# A nanobody against a Lysinibacillus DUF5071 protein

A phenylalanine on a helix, with a cluster of acidic residues just beyond it, marks this site on a DUF5071 domain-containing protein from Lysinibacillus. All structures and binding outcomes here come from computation, and none has been measured.

Target: MNLIQDMNWPVAPSVLELLLTFQEEVVPHVQDVLSSDDENWKWFILNFLVIELPVESRVQFREYLTSVVETPTPNEFAEELDEIARAILETI

Starting nanobody: QVQLVESGGGLVQAGGSLRLSCAASGFGFGVKRTHWYRQAPGKEREWVAAILSDEGETHYADSVKGRFTISRDNAKNTVYLQMNSLKPEDTAVYYCNVKLHITRGIRINYWGQGTQVTVSA

Folding the sequences together gives this model.
């Protein structure tokens, strides 16, 4: 799922729209991304996909999001993931 | 326009200290933290430390924790990196960085030109 990171703005919304079509099936794939080493991709996925998911799906990321806010890794802090993680947690 | 200017680099013996400065101007809405990165020859750029602009919360890479201290002077719009107990592996060009968030999901990285730190054995 690196297309969004490498694309211009007009293409990134199209990829996001496709991913939102699979909301019920998307959670396992998002969890795979969030377990990866690509923190910039995680930032984008959280900002564009996870926050738009239904609350029933968003709550499935609570443990991960809490860890980012409370004990961010150096890379998570460097990519500023705690900001979006906190925002998502406030909607759950 | 955002401008970042690093200074304070130089040649120092192992065990010594240096203080780097990052003077910033032209900050727009949405900048909340300042980062230091470094890049040694032939290596990828490595994150070193960051400080939140409002609350002063700091974070460090494991390789520098306990030896480096990041701080800021809001009146001068300047962020500092105090580097103590320097080792040869700290030799690198040090860059300051801010990320300007335009909208959710779009951000721009601003980098200074860098300042060289050389630590001799």
């Amino acid at each position: 799922m690196n297309l969004i990171q490498d694309m211009n703005w007009p293409v990134a919304p199209s990829v996001l729209e496709l991913l939102l079509t699979f909301q019920e099936e998307v959670v396992p794939h998002v969890q795979d991304v969030l377990s990866s080493d690509d923190e910039n991709w995680k930032w984008f996925i959280l900002n564009f996909l996870v926050i738009e998911l239904p609350v029933e799906s968003r709550v499935q990321f609570r443990e991960y999001l809490t860890s980012v806010v409370e004990t961010p890794t150096p890379n998570e802090f460097a990519e500023e993931l705690d900001e979006i993680a906190r925002a998502i947690l406030e909607t759950i | 326009q955002v401008q970042l200017v690093e200074s304070g680099g130089g040649l120092v013996q192992a065990g010594g200290s240096l203080r780097l400065s990052c003077a910033a101007s032209g900050f727009g809405f949405g900048v909340k933290r300042t980062h230091w990165y470094r890049q040694a020859p032939g290596k990828e750029r490595e994150w070193v430390a960051a400080i939140l602009s409002d609350e002063g919360e700091t974070h460090y890479a494991d390789s520098v924790k306990g030896r480096f201290t990041i701080s800021r002077d809001n009146a001068k719009n300047t962020v500092y990196l105090q580097m103590n107990s320097l080792k040869p592996e700290d030799t690198a060009v040090y860059y300051c960085n801010v990320k300007l968030h335009i909208t959710r999901g779009i951000r721009i990285n601003y980098w200074g030109q860098g300042t060289q730190v050389t630590v001799s054995a």

Numbering runs sequentially along each chain rather than by an antibody scheme. Every change is to the binder, and each round is built on and compared with the reference, the best design so far.

## The CDR3 tip and the binder face over target Phe77

Round 1 makes p.Ile106Trp in CDR3, where the isoleucine rests against target Trp9. With this change, the binder is predicted to grip the target about as well as before. The tryptophan meets target Pro10 instead, while binder Arg33 loses its salt bridge to target Glu80 and binder Arg104 its hydrogen bond to the target's Asn47 backbone. The extra bulk seems only to trade contacts, and the reference stays.

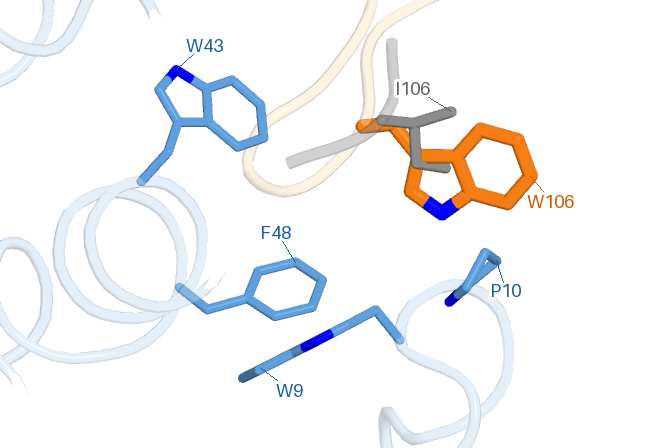
The p.Ile106Trp site near target Trp9 and Pro10, with the old side chain gray, the new one orange and target residues blue. Here and below, any dashes link polar atoms that lie close in one sampled model; some don't hold up in repeat predictions, and the text doesn't count them.

Round 2 combines p.Ala50Leu, p.Gly105Ser and p.Ile106Val. Ala50 in CDR2 touches target Phe77, Gly105 grazes target Trp43, Asn47 and Phe48, and Ile106 meets target Trp9. The variant is predicted to reduce affinity and is dropped. No reliable binding pose emerges, so the cause cannot be located.

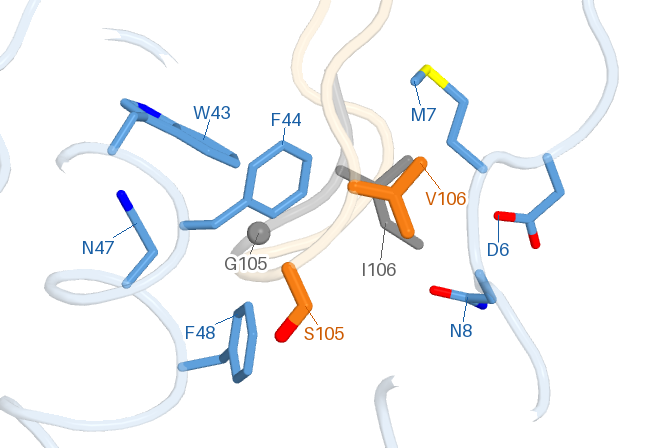
The p.Gly105Ser and p.Ile106Val sites beside target Trp43, Asn47 and Phe48.

Round 3 makes p.Ala50Pro alone, replacing the methyl group against target Phe77. If it were made, binding would probably be compromised. The complex again cannot be modelled with confidence. Proline removes a backbone NH and may distort the strand here, so alanine stays.

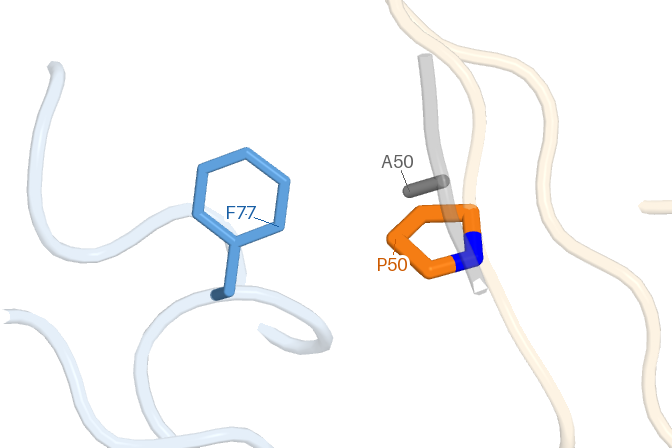
The p.Ala50Pro site next to target Phe77.

Round 4 brings p.Arg33Lys, p.His59Phe and p.Arg107Met. Arg33 in CDR1 lies against target Phe77, hydrogen-bonds to its backbone and pairs with target Glu80, Asp82 and Glu83. His59 also touches target Phe77, while Arg107 lies on target Trp43 and bonds to target Glu79 through both backbone and carboxylate. In the prediction, the trio seems to hurt binding badly and is discarded. No dependable pose results, though removing a positive charge from this acidic patch is a plausible cause.

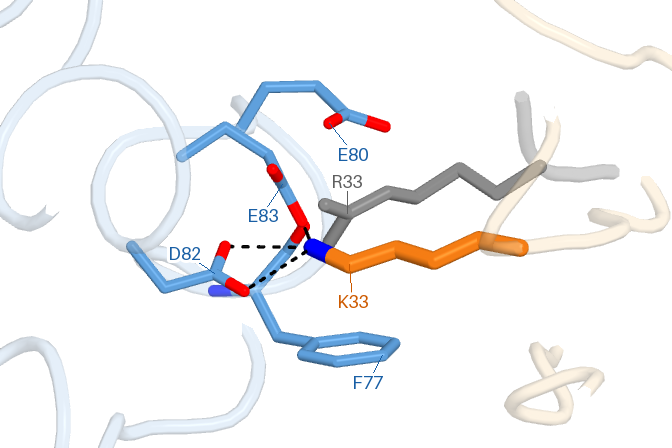
The p.Arg33Lys site among target Phe77, Glu80, Asp82 and Glu83.

## CDR2 and the edges of the interface

Round 5 makes p.Thr58Ser at a CDR2 position with no lasting target contact. The binder is predicted to grip better, and this becomes the reference. Serine makes no steady contact either, although binder His35 now nestles against target Glu80. Any effect is probably indirect, and the contacts do not really explain it.

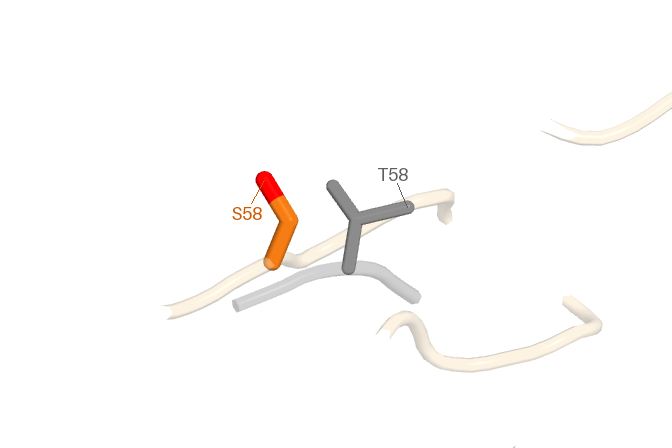
The p.Thr58Ser site, with no target residue near enough to draw.

Round 6 pairs p.Leu52Thr with p.His101Pro. Leu52 touches target Phe77, and His101 hydrogen-bonds to target Glu80. The pair is computed to enhance affinity and is carried forward. Thr52 keeps the ring contact, Pro101 makes no steady contact, and the pose shifts. Binder Arg104 leaves target Ile51 to lie against Phe48 and Glu52, binder Arg104 and Gly105 lose hydrogen bonds to target Asn47, and binder Glu57 nears the like-charged target Asp82. A smaller residue at 52 or a stiffer CDR3 may improve the seating, but neither is tested alone.

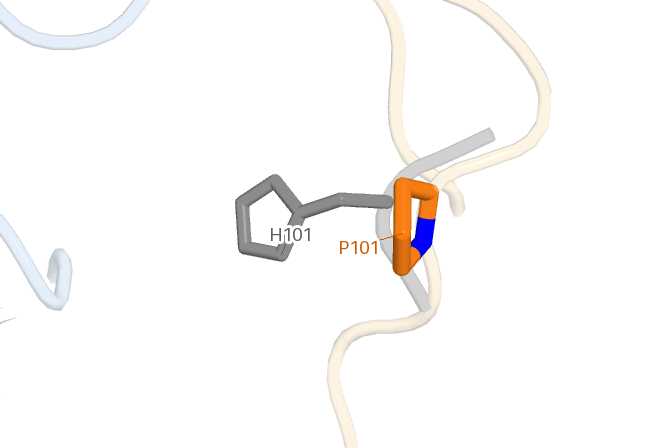
The p.His101Pro site, with the old binder laid onto the new pose and no target residue close enough to draw.

## The acidic patch from target Glu79 to Glu83

Round 7 makes p.Arg33Lys by itself. The arginine now contacts target Phe77 and Glu80, bonds to the Phe77 backbone and forms a salt bridge with target Asp82. Binding would probably be about the same, so the reference stands. Lysine preserves these interactions and also touches target Glu83, suggesting that either long, positive side chain serves.

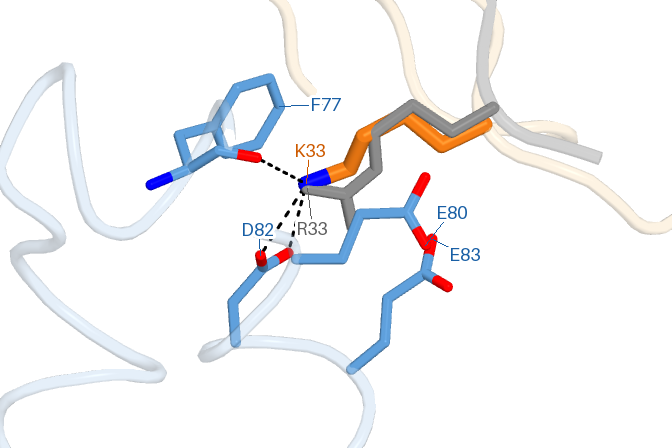
The p.Arg33Lys site facing target Phe77, Glu80, Asp82 and Glu83.

Round 8 combines p.Glu57Ile, p.Ile106Ala and p.Arg107Phe. Glu57 touches target Phe77 near Asp82, and Ile106 only brushes target Trp43. Arg107 holds target Trp43 and Glu79, and now hydrogen-bonds to target Asn40 too. The set is predicted to hurt binding severely and is dropped. Ile57 and Ala106 keep similar contacts, but Phe107 retains only target Trp43. Binder Lys99 leaves target Glu80, and binder Arg104 moves back toward target Ile51. The lost polar bonds at 107 are the likeliest cause.

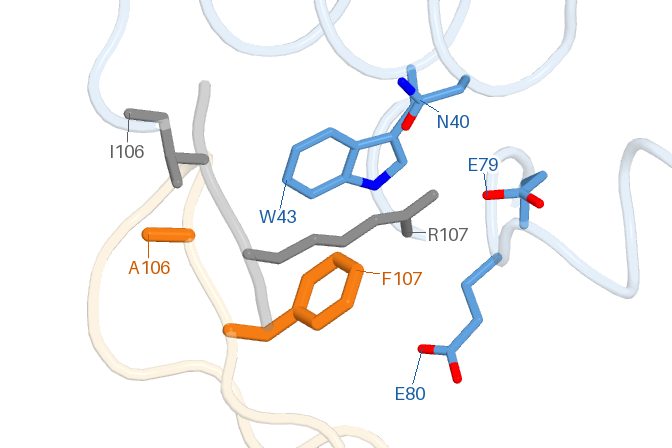
The p.Arg107Phe and p.Ile106Ala sites near target Asn40, Trp43, Glu79 and Glu80.

Round 9 makes only p.Arg107Asp, replacing the link to target Asn40, Trp43 and Glu79. The modelled grip is far worse, and arginine stays. Aspartate loses all those contacts and sits near target Glu80, while binder Arg104 slips off target Phe48. Short reach and charge repulsion probably both contribute.

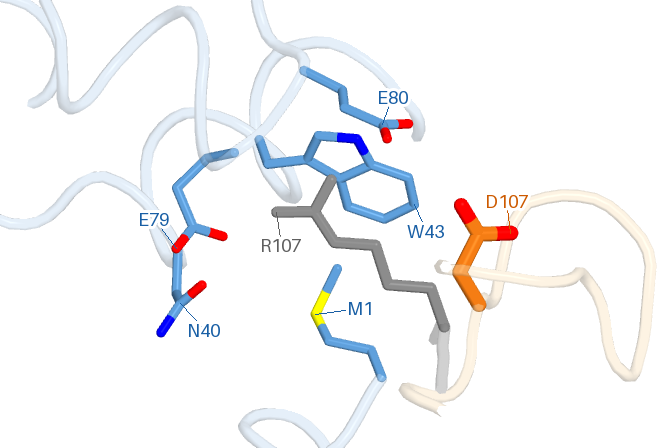
The p.Arg107Asp site near target Asn40, Trp43, Glu79 and Glu80.

Round 10 joins p.Ala50Leu, at the target Phe77 contact, with p.Arg107Pro, at the target Trp43 and Glu79 contact. The predicted affinity falls sharply, and the reference is unchanged. No trustworthy pose is found. Leucine may crowd the ring, and proline cannot supply arginine's charge or hydrogen bonds.

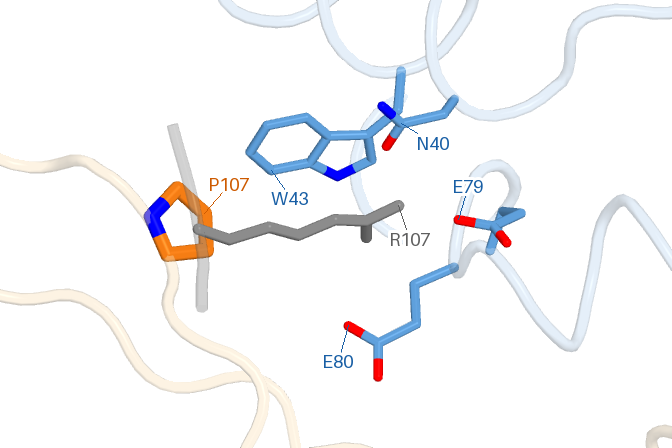
The p.Arg107Pro variant laid onto the earlier pose, with target Asn40, Trp43, Glu79 and Glu80.

Round 11 makes p.Arg33Lys, p.Glu55Thr and p.Ile108Val. Arg33 engages target Phe77, Glu80 and Asp82, whereas Glu55 and Ile108 have no stable contacts. Binding would probably be improved, and all three enter the reference. Lys33 behaves as in round 7, Thr55 and Val108 still lack steady contacts, and binder Lys32 reaches target Glu83. Since lysine alone was neutral, the gain presumably needs at least one companion change, perhaps the removal of a negative charge facing an acidic target.

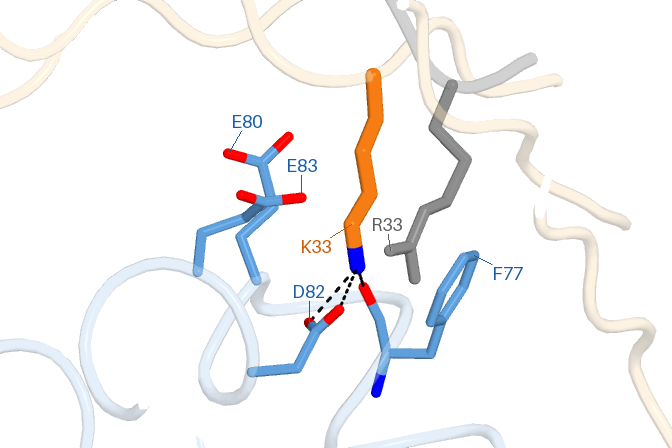
The p.Arg33Lys site with target Phe77, Glu80, Asp82 and Glu83.

## Around the ring of target Phe77

Round 12 makes p.Ala50Ile, where alanine touches target Phe77. This is predicted to hurt binding greatly and is not kept. The model yields no convincing complex. Together with the leucine and proline variants, this suggests a snug spot with little room beyond a methyl group.

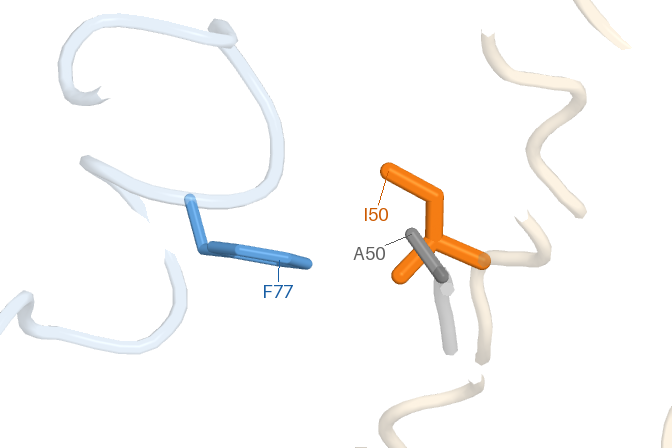
The p.Ala50Ile site beside target Phe77.

Round 13 combines p.Phe29Ser, p.Thr52Val and p.Glu57Tyr. Phe29 has no persistent target contact, while Thr52 and Glu57 flank target Phe77. The binder is predicted to grip worse, so the reference holds. Ser29 remains out of contact, Val52 and Tyr57 still touch the ring, and the like-charge pairing with target Asp82 disappears. Binder His59 gains contacts with target Pro72 and Pro74, but binder Lys32 leaves target Glu83. These contacts hardly explain the decline, though Phe29 may support the shape of CDR1.

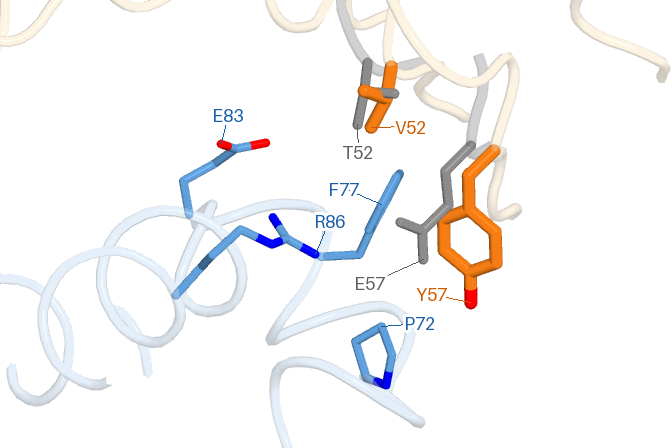
The p.Glu57Tyr and p.Thr52Val sites near target Pro72, Phe77, Glu83 and Arg86.

## CDR3 along the helix bearing target Trp43

Round 14 makes p.Lys33Asp, p.Gly105Asp and p.Ile106Thr. Lys33 pairs with target Asp82 beside Phe77, Gly105 skims target Trp43, Phe44, Asn47 and Phe48, and Ile106 brushes target Trp43. The variant is computed to reduce affinity steeply and is discarded. No pose can be assigned with confidence. Carboxylates facing both an acidic patch and an aromatic surface are probably unwelcome.

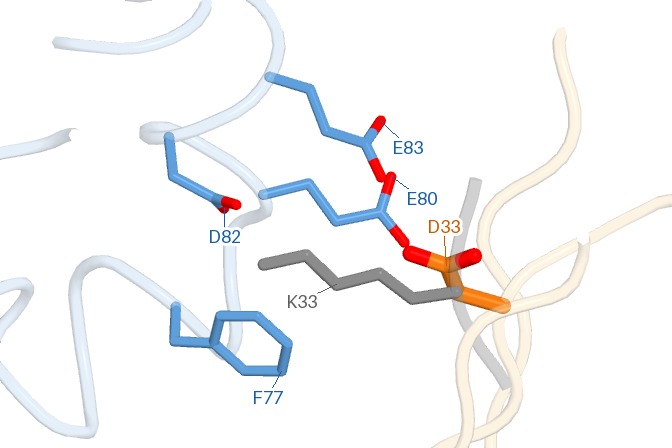
The p.Lys33Asp site among target Phe77, Glu80, Asp82 and Glu83.

Round 15 brings p.Arg104Ser, p.Gly105Ile and p.Arg107Met. Arg104 lies along target Asn47 and Phe48 and pairs with target Glu52, Gly105 skims the same helix, and Arg107 holds target Asn40, Trp43 and Glu79. Binding would probably be badly compromised, so none is retained. Ser104 makes just a backbone hydrogen bond to target Asn47, Ile105 meets target Phe48, and Met107 keeps only target Trp43. Hydrophobic contact apparently cannot replace the lost salt bridges.

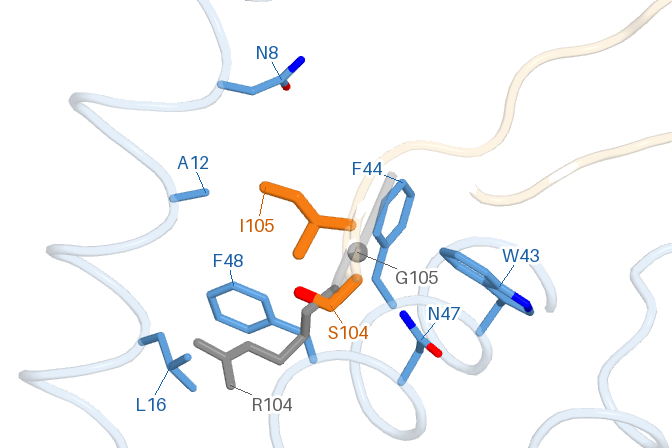
The p.Arg104Ser and p.Gly105Ile sites near target Trp43, Phe44, Asn47 and Phe48.

Round 16 makes p.Lys32Tyr, p.Arg104Ser and p.Gly105Ser. Lys32 touches target Glu83, Arg104 pairs with target Glu52, and Gly105 lies lightly on the aromatic surface. The prediction suggests serious harm to binding, and the reference stays. Tyr32 has no steady contact, and both serines only graze the target. New salt bridges from binder Lys33 to target Glu83 and binder Arg107 to target Glu80 do not compensate. Losing Arg104 is a likely contributor, although it is never changed alone.

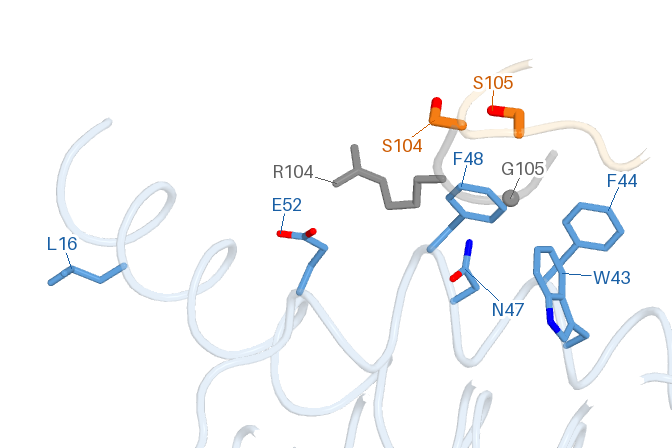
The p.Arg104Ser and p.Gly105Ser sites near target Phe44, Asn47, Phe48 and Glu52.

Round 17 pairs p.Ser58Asp with p.Arg107Met. Ser58 just brushes target Phe77, while Arg107 holds target Asn40, Trp43 and Glu79. The predicted grip is much worse, and the pair is dropped. Asp58 remains marginal, and Met107 again keeps only target Trp43. Binder Lys32 and Arg104 also lose touch with target Glu83 and Asn47, respectively. Methionine's lack of charge probably matters, and the added acid may too.

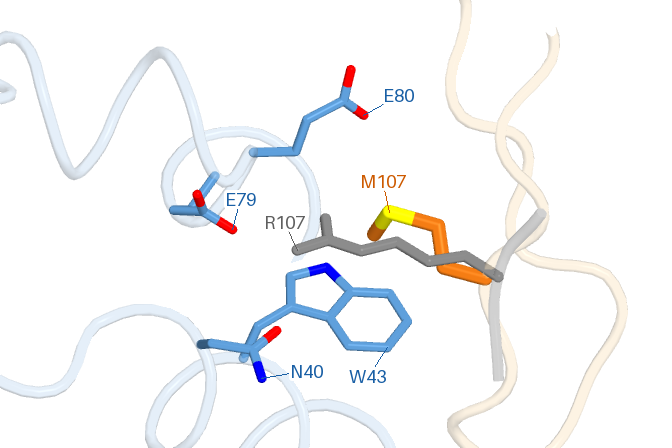
The p.Arg107Met site near target Asn40, Trp43, Glu79 and Glu80.

## What the target wants

The best design is the reference from round 11, carrying p.Arg33Lys, p.Leu52Thr, p.Glu55Thr, p.Thr58Ser, p.His101Pro and p.Ile108Val. It is predicted to bind far better than the start, with a confidently modelled interface.

Final nanobody: QVQLVESGGGLVQAGGSLRLSCAASGFGFGVKKTHWYRQAPGKEREWVAAITSDTGESHYADSVKGRFTISRDNAKNTVYLQMNSLKPEDTAVYYCNVKLPITRGIRVNYWGQGTQVTVSA

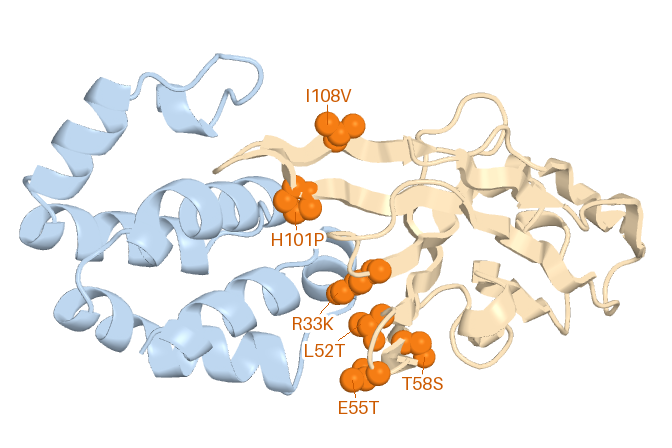
The final complex, with the target pale blue, the binder pale orange and side chains that differ from the start as orange spheres.

The predictions favor a close fit around target Phe77, formed by binder Trp47, Ala50, Thr52, Glu57 and His59. Position 50 should stay small, since proline, isoleucine and a leucine tried alongside other changes all accompany an unreliable pose.

They also favor long, positive side chains facing the target's acids. Binder position 33 takes lysine or arginine opposite target Asp82, with binder His35 and Lys99 at target Glu80 and binder Lys32 at target Glu83. Binder Arg107 combines contact with target Trp43 and polar bonds to target Asn40 and Glu79, and every variant lacking it is predicted to bind far worse. Binder Arg104 opposite target Glu52 and the compact Gly105 also look worth keeping, though that evidence comes only from combined changes.

The predicted gains come with changes mostly outside the main contacts. Refine those edges, and avoid bulk at 50, new acids facing the acidic patch, and neutral replacements for the CDR3 arginines.